# A nanobody against a DUF6894 domain-containing protein

The starting design was a nanobody (VHH) of 115 residues, and its target was a DUF6894 domain-containing protein, possibly just one domain of it. Every structure and outcome described here was computed, and none was measured. Residues are numbered sequentially along each chain, without an antibody numbering scheme.

Target sequence: MRYYFDIADDFLAVSDSEGTEYASLEVATKEAIIAVTSIARDVFTSKGSQVTVTVRNEDRPLFEMTVRMARRQLD

Starting design: QVQLQESGGGLVQAGGSLRLSCAVSGIDPDPNPMYWYRQAPGKQRELVAIIIGLHRKLYADSAKGRFTISRDNTKNTVYLQMDNLKPEDTAVYYCNANYGAGSYWGQGTQVTVSS

In silico complex, binder last:
Amino acid sequence: MRYYFDIADDFLAVSDSEGTEYASLEVATKEAIIAVTSIARDVFTSKGSQVTVTVRNEDRPLFEMTVRMARRQLD
Amino acid sequence: QVQLQESGGGLVQAGGSLRLSCAVSGIDPDPNPMYWYRQAPGKQRELVAIIIGLHRKLYADSAKGRFTISRDNTKNTVYLQMDNLKPEDTAVYYCNANYGAGSYWGQGTQVTVSS
Repeated sequence: MRYYFDIADDFLAVSDSEGTEYASLEVATKEAIIAVTSIARDVFTSKGSQVTVTVRNEDRPLFEMTVRMARRQLD
Repeated sequence: QVQLQESGGGLVQAGGSLRLSCAVSGIDPDPNPMYWYRQAPGKQRELVAIIIGLHRKLYADSAKGRFTISRDNTKNTVYLQMDNLKPEDTAVYYCNANYGAGSYWGQGTQVTVSS
């Protein structure tokens, strides 16, 4: 089945127009985790604190996942 | 040592095509994200496209349907194929990669689209 990953934060918004065939939603979900976490390091070392991936099939959005980093001062 | 070098820019008529190249050295061929950005005069730098590994290709709205990002691991090169170019695509185009704690940019390649 074909799935599409869109990735966004406060400073970027990009979308997947081609999609990829995956054997199952479980496999697609693991690949989406890899995609969003791969970008999150680049976002967090720049200016961002949050990155979201939206997983879609050909018909509709299915779910989204958010990677968030928060800093709390200790003293 | 990570180094990035863009090439392939130039002057082209509206409706034309260009292929940009980004030669990459010193980075692990693992699936690090590779980015294309552009900056027009007087504007902020904006993201154009991302490739993650060989097959995950993501585009900003301004690029969708006209630009294609790709990667050739045997040449350690990332490409941006730009079709149906418009005057508003005029900008300096930069490739970018991040590795370890560093962010690496090429010097940029000028793309000028005349009407």

The nanobody lay across a helix and a neighboring strand of the target. Along the helix, binder Pro33 touched Ser38, Ile52 met Ala35 and Ile39, and Arg56 formed a salt bridge with Glu31. Binder Tyr35 and Asn98 both hydrogen-bonded to Asp42. Around the strand, binder Leu47, Ile50 and Leu58 gathered on target Val14, while binder Tyr59 and Lys64 hydrogen-bonded to Ser15.

Each mutant was built from the running best, initially this design, and compared with it.

## 1. I52L

Binder Ile52, in CDR2, rested against Ala35 and Ile39 of the target helix. With leucine there, predicted binding was looser than for the running best.

Leu52 kept Ala35 but lost Ile39, and binder Asn98 lost its hydrogen bond to target Asp42. Leucine branches one carbon farther from the backbone, which may have suited this surface less well.

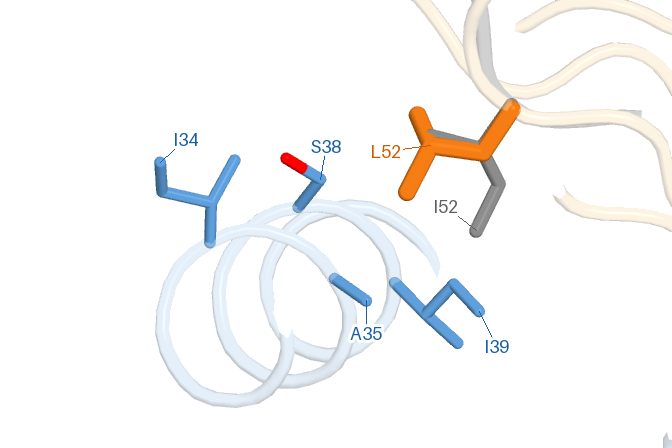
The I52L swap near target Ile34, Ala35, Ser38 and Ile39, with the old side chain gray, the new one orange and target residues blue. Here and below, any dashes link polar atoms that lie close in one sampled model; a bond that most other predictions lack is treated as absent in the text.

## 2. I50F

Binder Ile50, also in CDR2, bridged target Val14 on the strand and Ile39 on the helix. The phenylalanine mutant was predicted to bind much more weakly than the running best.

The model could not place it reliably, so its contacts are unknown. A rigid ring may have been too bulky for the space.

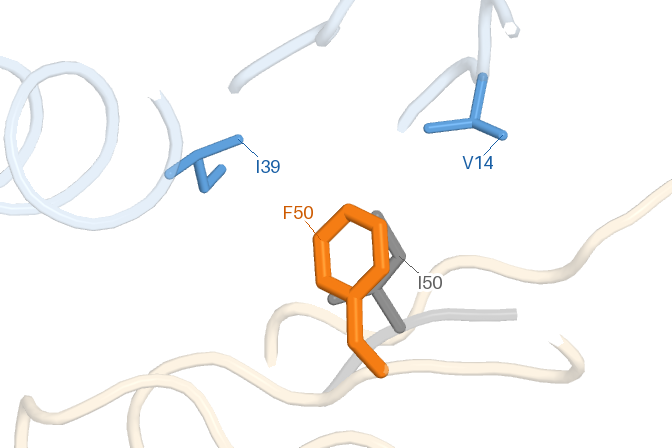
The I50F swap beside target Val14 and Ile39.

## 3. P33N/I52V

Binder Pro33, in CDR1, touched target Ser38, while Ile52 met Ala35 and Ile39. With both swaps in place, the binder far outperformed the running best in the prediction, and both were carried forward.

Asn33 hydrogen-bonded to target Ser38, including its backbone, and to Asp42, which proline cannot do with its side chain. Val52 preserved the contacts with Ala35 and Ile39, while binder Asn98 lost its hydrogen bonds to target Arg41 and Asp42. The new polar bonds offer a plausible explanation, but neither swap was tested alone.

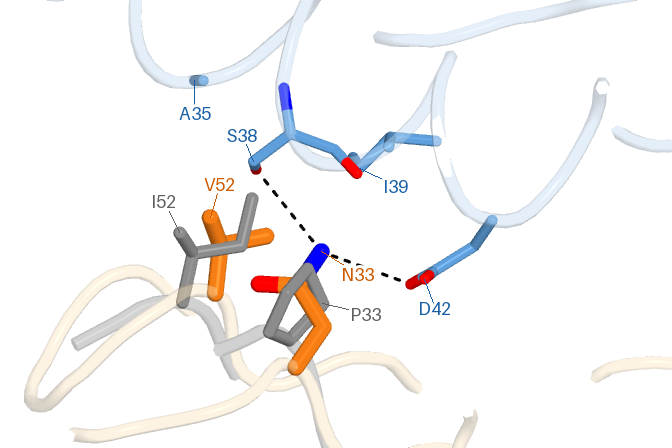
The P33N/I52V swaps with target Ala35, Ser38, Ile39 and Asp42.

## 4. N98Y

Binder Asn98, in CDR3, now leaned on target Asp42 without hydrogen-bonding to it. Relative to the running best, tyrosine made a better predicted binder, and this mutant took its place.

Tyr98 also lay against Asp42, so the contacts did not explain the gain. Replacing an amide that had lost its partners may have helped.

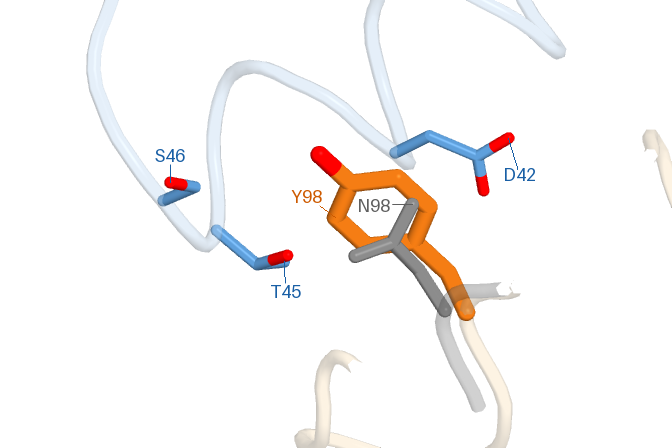
The N98Y swap near target Asp42, Thr45 and Ser46.

## 5. D30S/A101L

Neither binder Asp30 in CDR1 nor Ala101 in CDR3 touched the target consistently. In this model, the swaps appeared to leave binding about the same, and they were not kept.

Ser30 and Leu101 made no lasting contact either, which probably explains why changes in charge and size mattered so little.

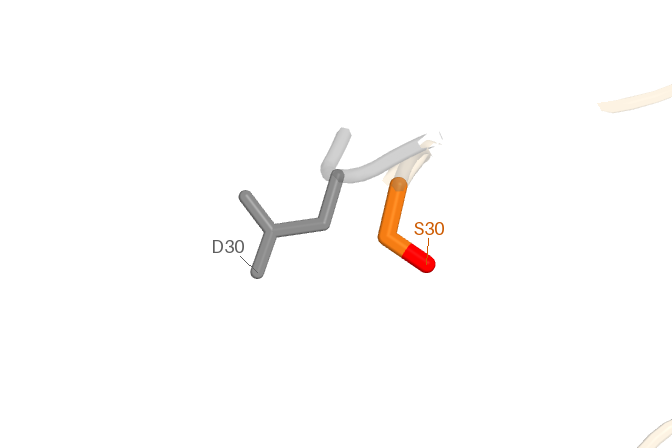
The D30S swap, with no target residue close enough to draw.

## 6. R56W/L58I

In the running best, binder Arg56 lay against target Phe5 and hydrogen-bonded to Tyr22. Binder Leu58, its CDR2 neighbor, spanned Ile7, Val14, Ser15 and Asp16. The double mutant's predicted binding was far looser.

Trp56 touched Phe5 and Ala35 but lacked the Tyr22 bond, and Ile58 reached only Val14. Binder Ile50 left Val14, and both Tyr59 and Lys64 lost their bonds to Ser15, with Lys64 now touching Ser17. The grip on the strand seemed to have slipped, though either swap could have been responsible.

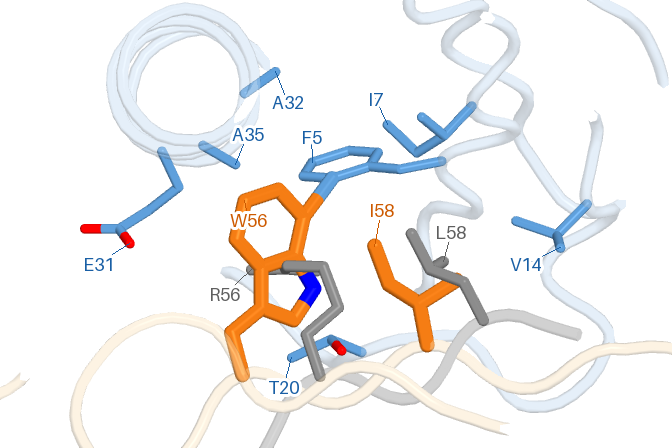
The R56W/L58I swaps among target Phe5, Ile7, Val14, Thr20, Glu31, Ala32 and Ala35.

## 7. Y59L

Binder Tyr59, in CDR2, formed a backbone-to-backbone hydrogen bond with target Ser15. The leucine mutant was expected to bind about as strongly as the running best, which stayed unchanged.

Leu59 kept that bond. Binder Lys57 gained a salt bridge to target Glu18, while Leu58 lost touch with Ser15. A bond made by the main chain plausibly had little need for the ring.

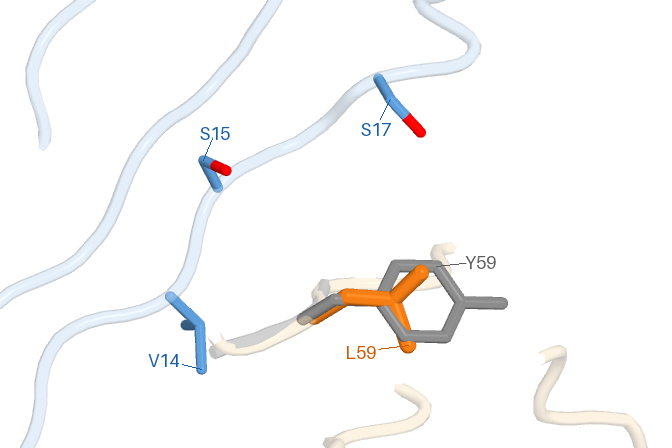
The Y59L swap beside target Val14, Ser15 and Ser17.

## 8. A101L

Binder Ala101, which had no regular partner on the target, was now changed alone. With leucine in place, the binder roughly matched the running best in the model, and the swap was not retained.

Leu101 again found no partner. Extra hydrophobic surface presumably offered nothing where it could not reach the target.

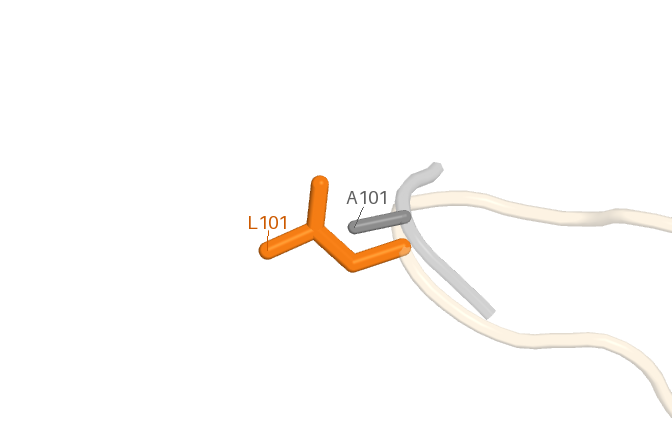
The A101L swap, with no target residue within drawing range.

## 9. L58P/Y59F

Binder Leu58 covered target Ile7 and the stretch from Val14 to Asp16, while Tyr59 bonded to the Ser15 backbone. Relative to the running best, this pair of swaps made a much poorer predicted binder.

The nanobody shifted. Pro58 only grazed Asp16, Phe59 moved against Phe5, Ile7 and Ala35, and binder Asp61 took over the Ser15 backbone bond. Binder Lys57 reached Thr20, but Arg56 and Lys64 lost their partners. Proline's short, constrained ring is a likely cause, although this mutant could not separate the swaps.

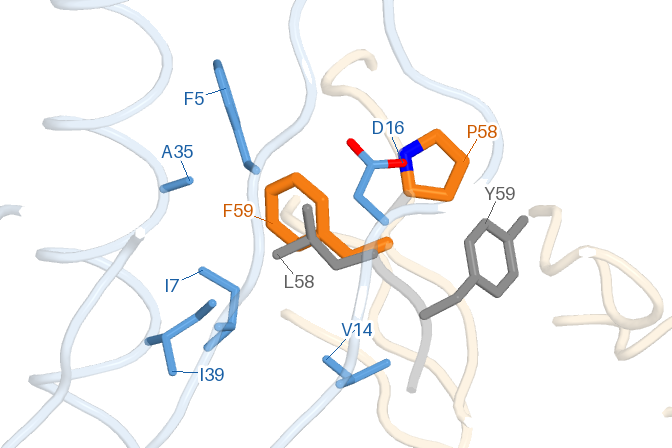
The L58P/Y59F swaps, with the old binder laid onto the new pose near target Phe5, Ile7, Val14, Asp16, Ala35 and Ile39.

## 10. L58T

Here binder Leu58, with its contacts to target Ile7, Val14, Ser15 and Asp16, was changed alone. Threonine appeared to leave the binder far worse at binding in this model.

No dependable arrangement of the complex emerged. Being shorter and more polar, threonine probably covered the hydrophobic patch poorly.

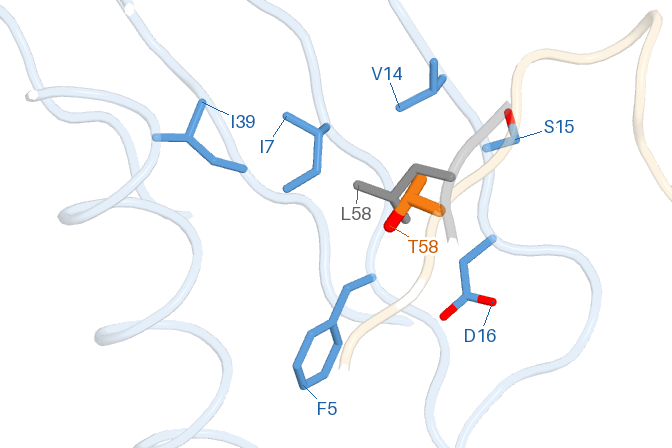
The L58T swap among target Phe5, Ile7, Val14, Ser15, Asp16 and Ile39.

## 11. N33S

Binder Asn33 hydrogen-bonded to Ser38 and Asp42 on the target helix. With serine, predicted binding was far looser than for the running best.

The binder's position became uncertain. Serine can form hydrogen bonds too, but its short hydroxyl side chain may have been unable to bridge the partners that the amide reached.

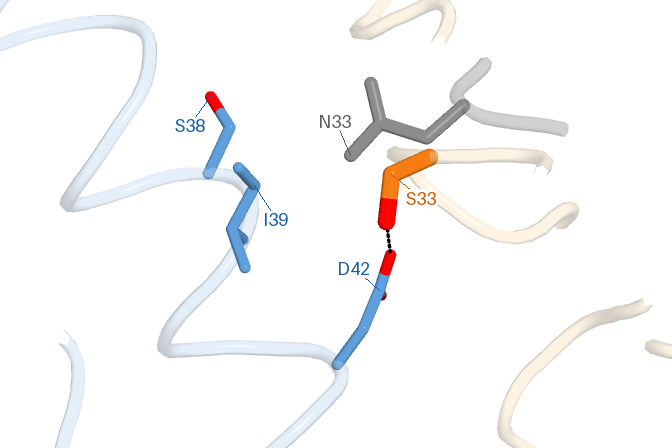
The N33S swap near target Ser38, Ile39 and Asp42.

## 12. Y35H

Binder Tyr35, in CDR1, lay against target Asp42 and hydrogen-bonded to it. The histidine mutant was predicted to bind much more weakly than the running best.

The model settled on no clear binding mode. Histidine's smaller ring may have fallen short of where tyrosine presented its hydroxyl to the carboxylate.

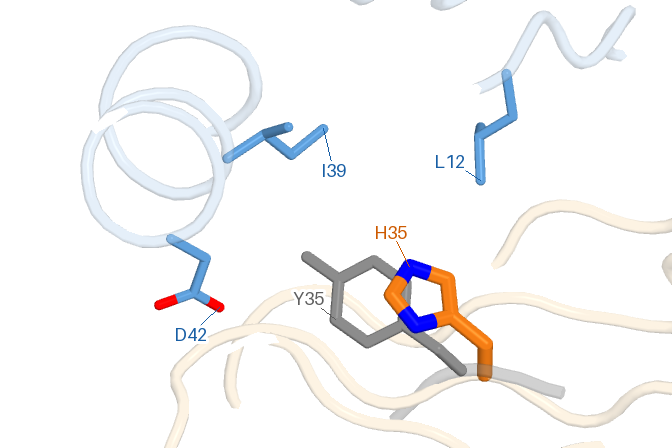
The Y35H swap with target Leu12, Ile39 and Asp42.

## 13. Y98P

Binder Tyr98 rested against target Asp42. With proline in its place, the binder was expected to roughly match the running best, so tyrosine stayed.

Pro98 touched Asp42 as well. The earlier gain at this position therefore probably did not depend on an aromatic ring or a hydroxyl.

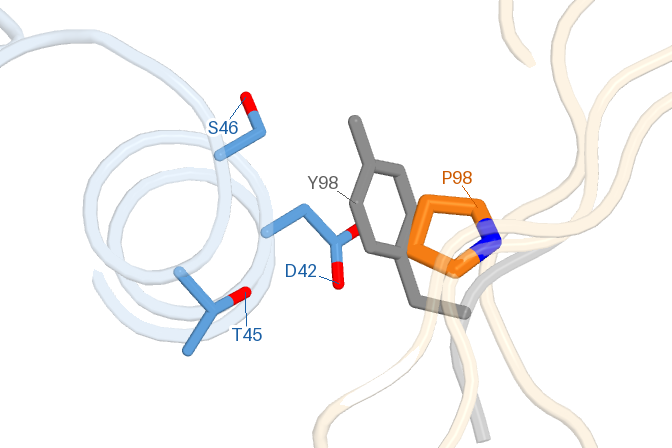
The Y98P swap near target Asp42, Thr45 and Ser46.

## 14. I50V/L58R

In the running best, binder Ile50 touched only target Val14, which it shared with Leu58, whose reach extended to Ile7, Ser15 and Asp16. These swaps made a far poorer predicted binder.

No trustworthy placement was found. Trimming one side chain and charging the other may have disrupted the hydrophobic cluster, but their separate effects are unknown.

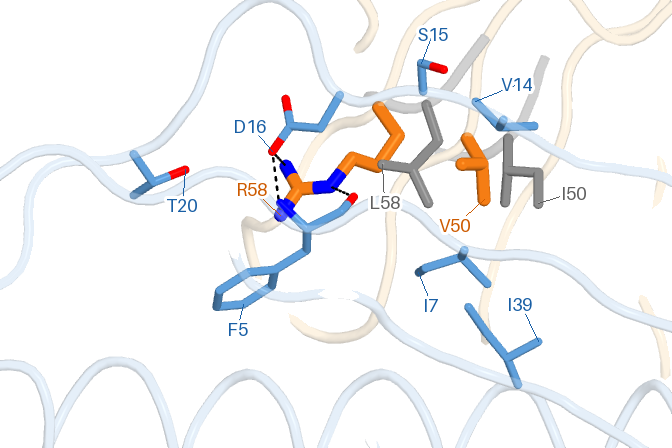
The I50V/L58R swaps among target Phe5, Ile7, Val14, Ser15, Asp16, Thr20 and Ile39.

## 15. I50A

This swap changed only binder Ile50, the neighbor of target Val14. In this model, alanine appeared to leave the binder far worse at binding than the running best.

Ala50 made no consistent contact with the target. Together with the phenylalanine result, this suggested a space that needed filling but could not accept a large ring.

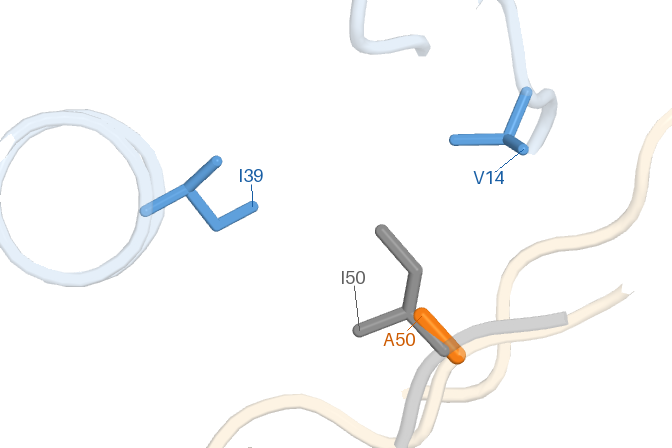
The I50A swap beside target Val14 and Ile39.

## 16. L58V

Binder Leu58 lay across target Ile7, Val14, Ser15 and Asp16. With valine, predicted binding was far looser than for the running best.

Val58 kept all of these except Ser15, but binder Ile50 left Val14, and Arg56 traded Phe5 and Tyr22 for Ile34. Binder Tyr59 and Gly65 picked up target Glu18. Since valine is hydrophobic too, leucine's length and shape probably mattered, perhaps by holding its neighbors in position.

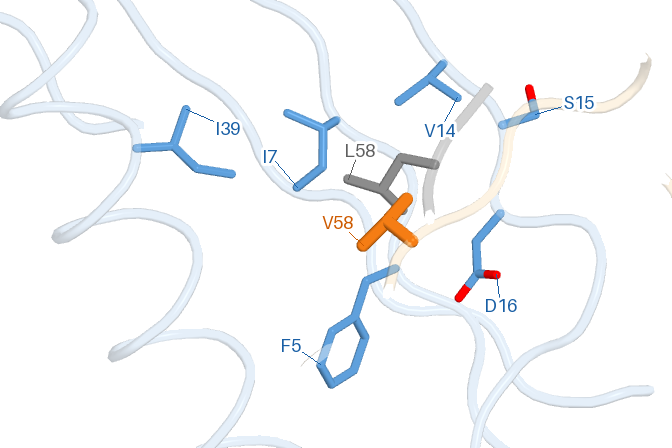
The L58V swap among target Phe5, Ile7, Val14, Ser15, Asp16 and Ile39.

## 17. Y35K

Binder Tyr35 supplied both close packing and a hydrogen bond to target Asp42. The lysine mutant was predicted to bind much more weakly than the running best.

Its orientation on the target could not be established. Lysine might have paired with the aspartate, but, as with histidine, the loss of tyrosine's particular shape and hydroxyl placement probably counted for more.

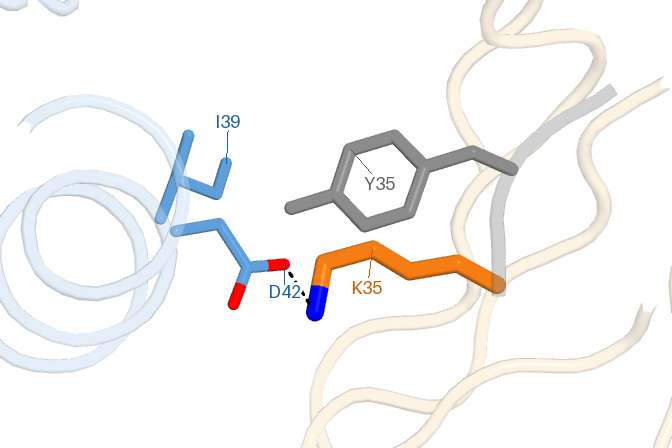
The Y35K swap beside target Ile39 and Asp42.

## The overall best design

The best design was mutant 4, carrying P33N/I52V/N98Y. It was predicted to bind far better than the starting design, and its interface was modelled with confidence.

Final sequence: QVQLQESGGGLVQAGGSLRLSCAVSGIDPDPNNMYWYRQAPGKQRELVAIIVGLHRKLYADSAKGRFTISRDNTKNTVYLQMDNLKPEDTAVYYCNAYYGAGSYWGQGTQVTVSS

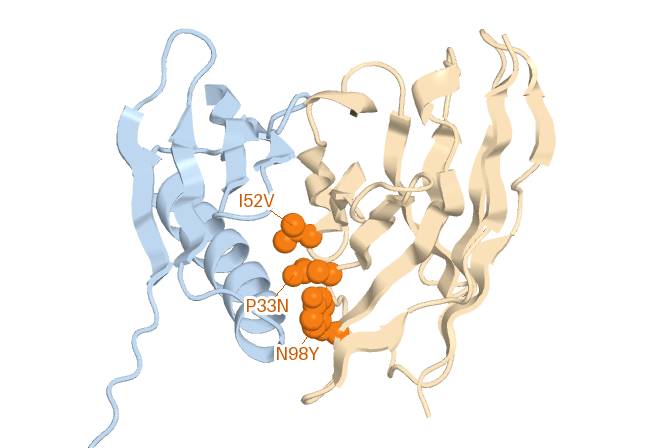
The whole final complex, with the target pale blue, the binder pale orange and the side chains that differ from the start shown as orange spheres.

## What this target wants from a binder

At the target helix, the predictions favored precisely placed polar groups: binder Asn33 bridging Ser38 and Asp42, and Tyr35 bonding to Asp42. Serine at 33 and histidine or lysine at 35 were poor substitutes. Binder position 98 accepted tyrosine or proline. At 52, the best design placed valine against Ala35 and Ile39, whereas leucine did worse than the original isoleucine.

Around target Val14 and Ile7, the predictions favored closely fitted aliphatic side chains, with isoleucine at binder position 50 and leucine at 58. They argued against alanine or phenylalanine at 50, and every mutant that replaced Leu58 fared far worse.

Binder position 59 bonded to target Ser15 through its backbone and tolerated leucine, while the swaps at 30 and 101 made little difference. Binder Leu47, Arg56 and Lys64 also contacted the target but were never changed alone, so their preferences remain open.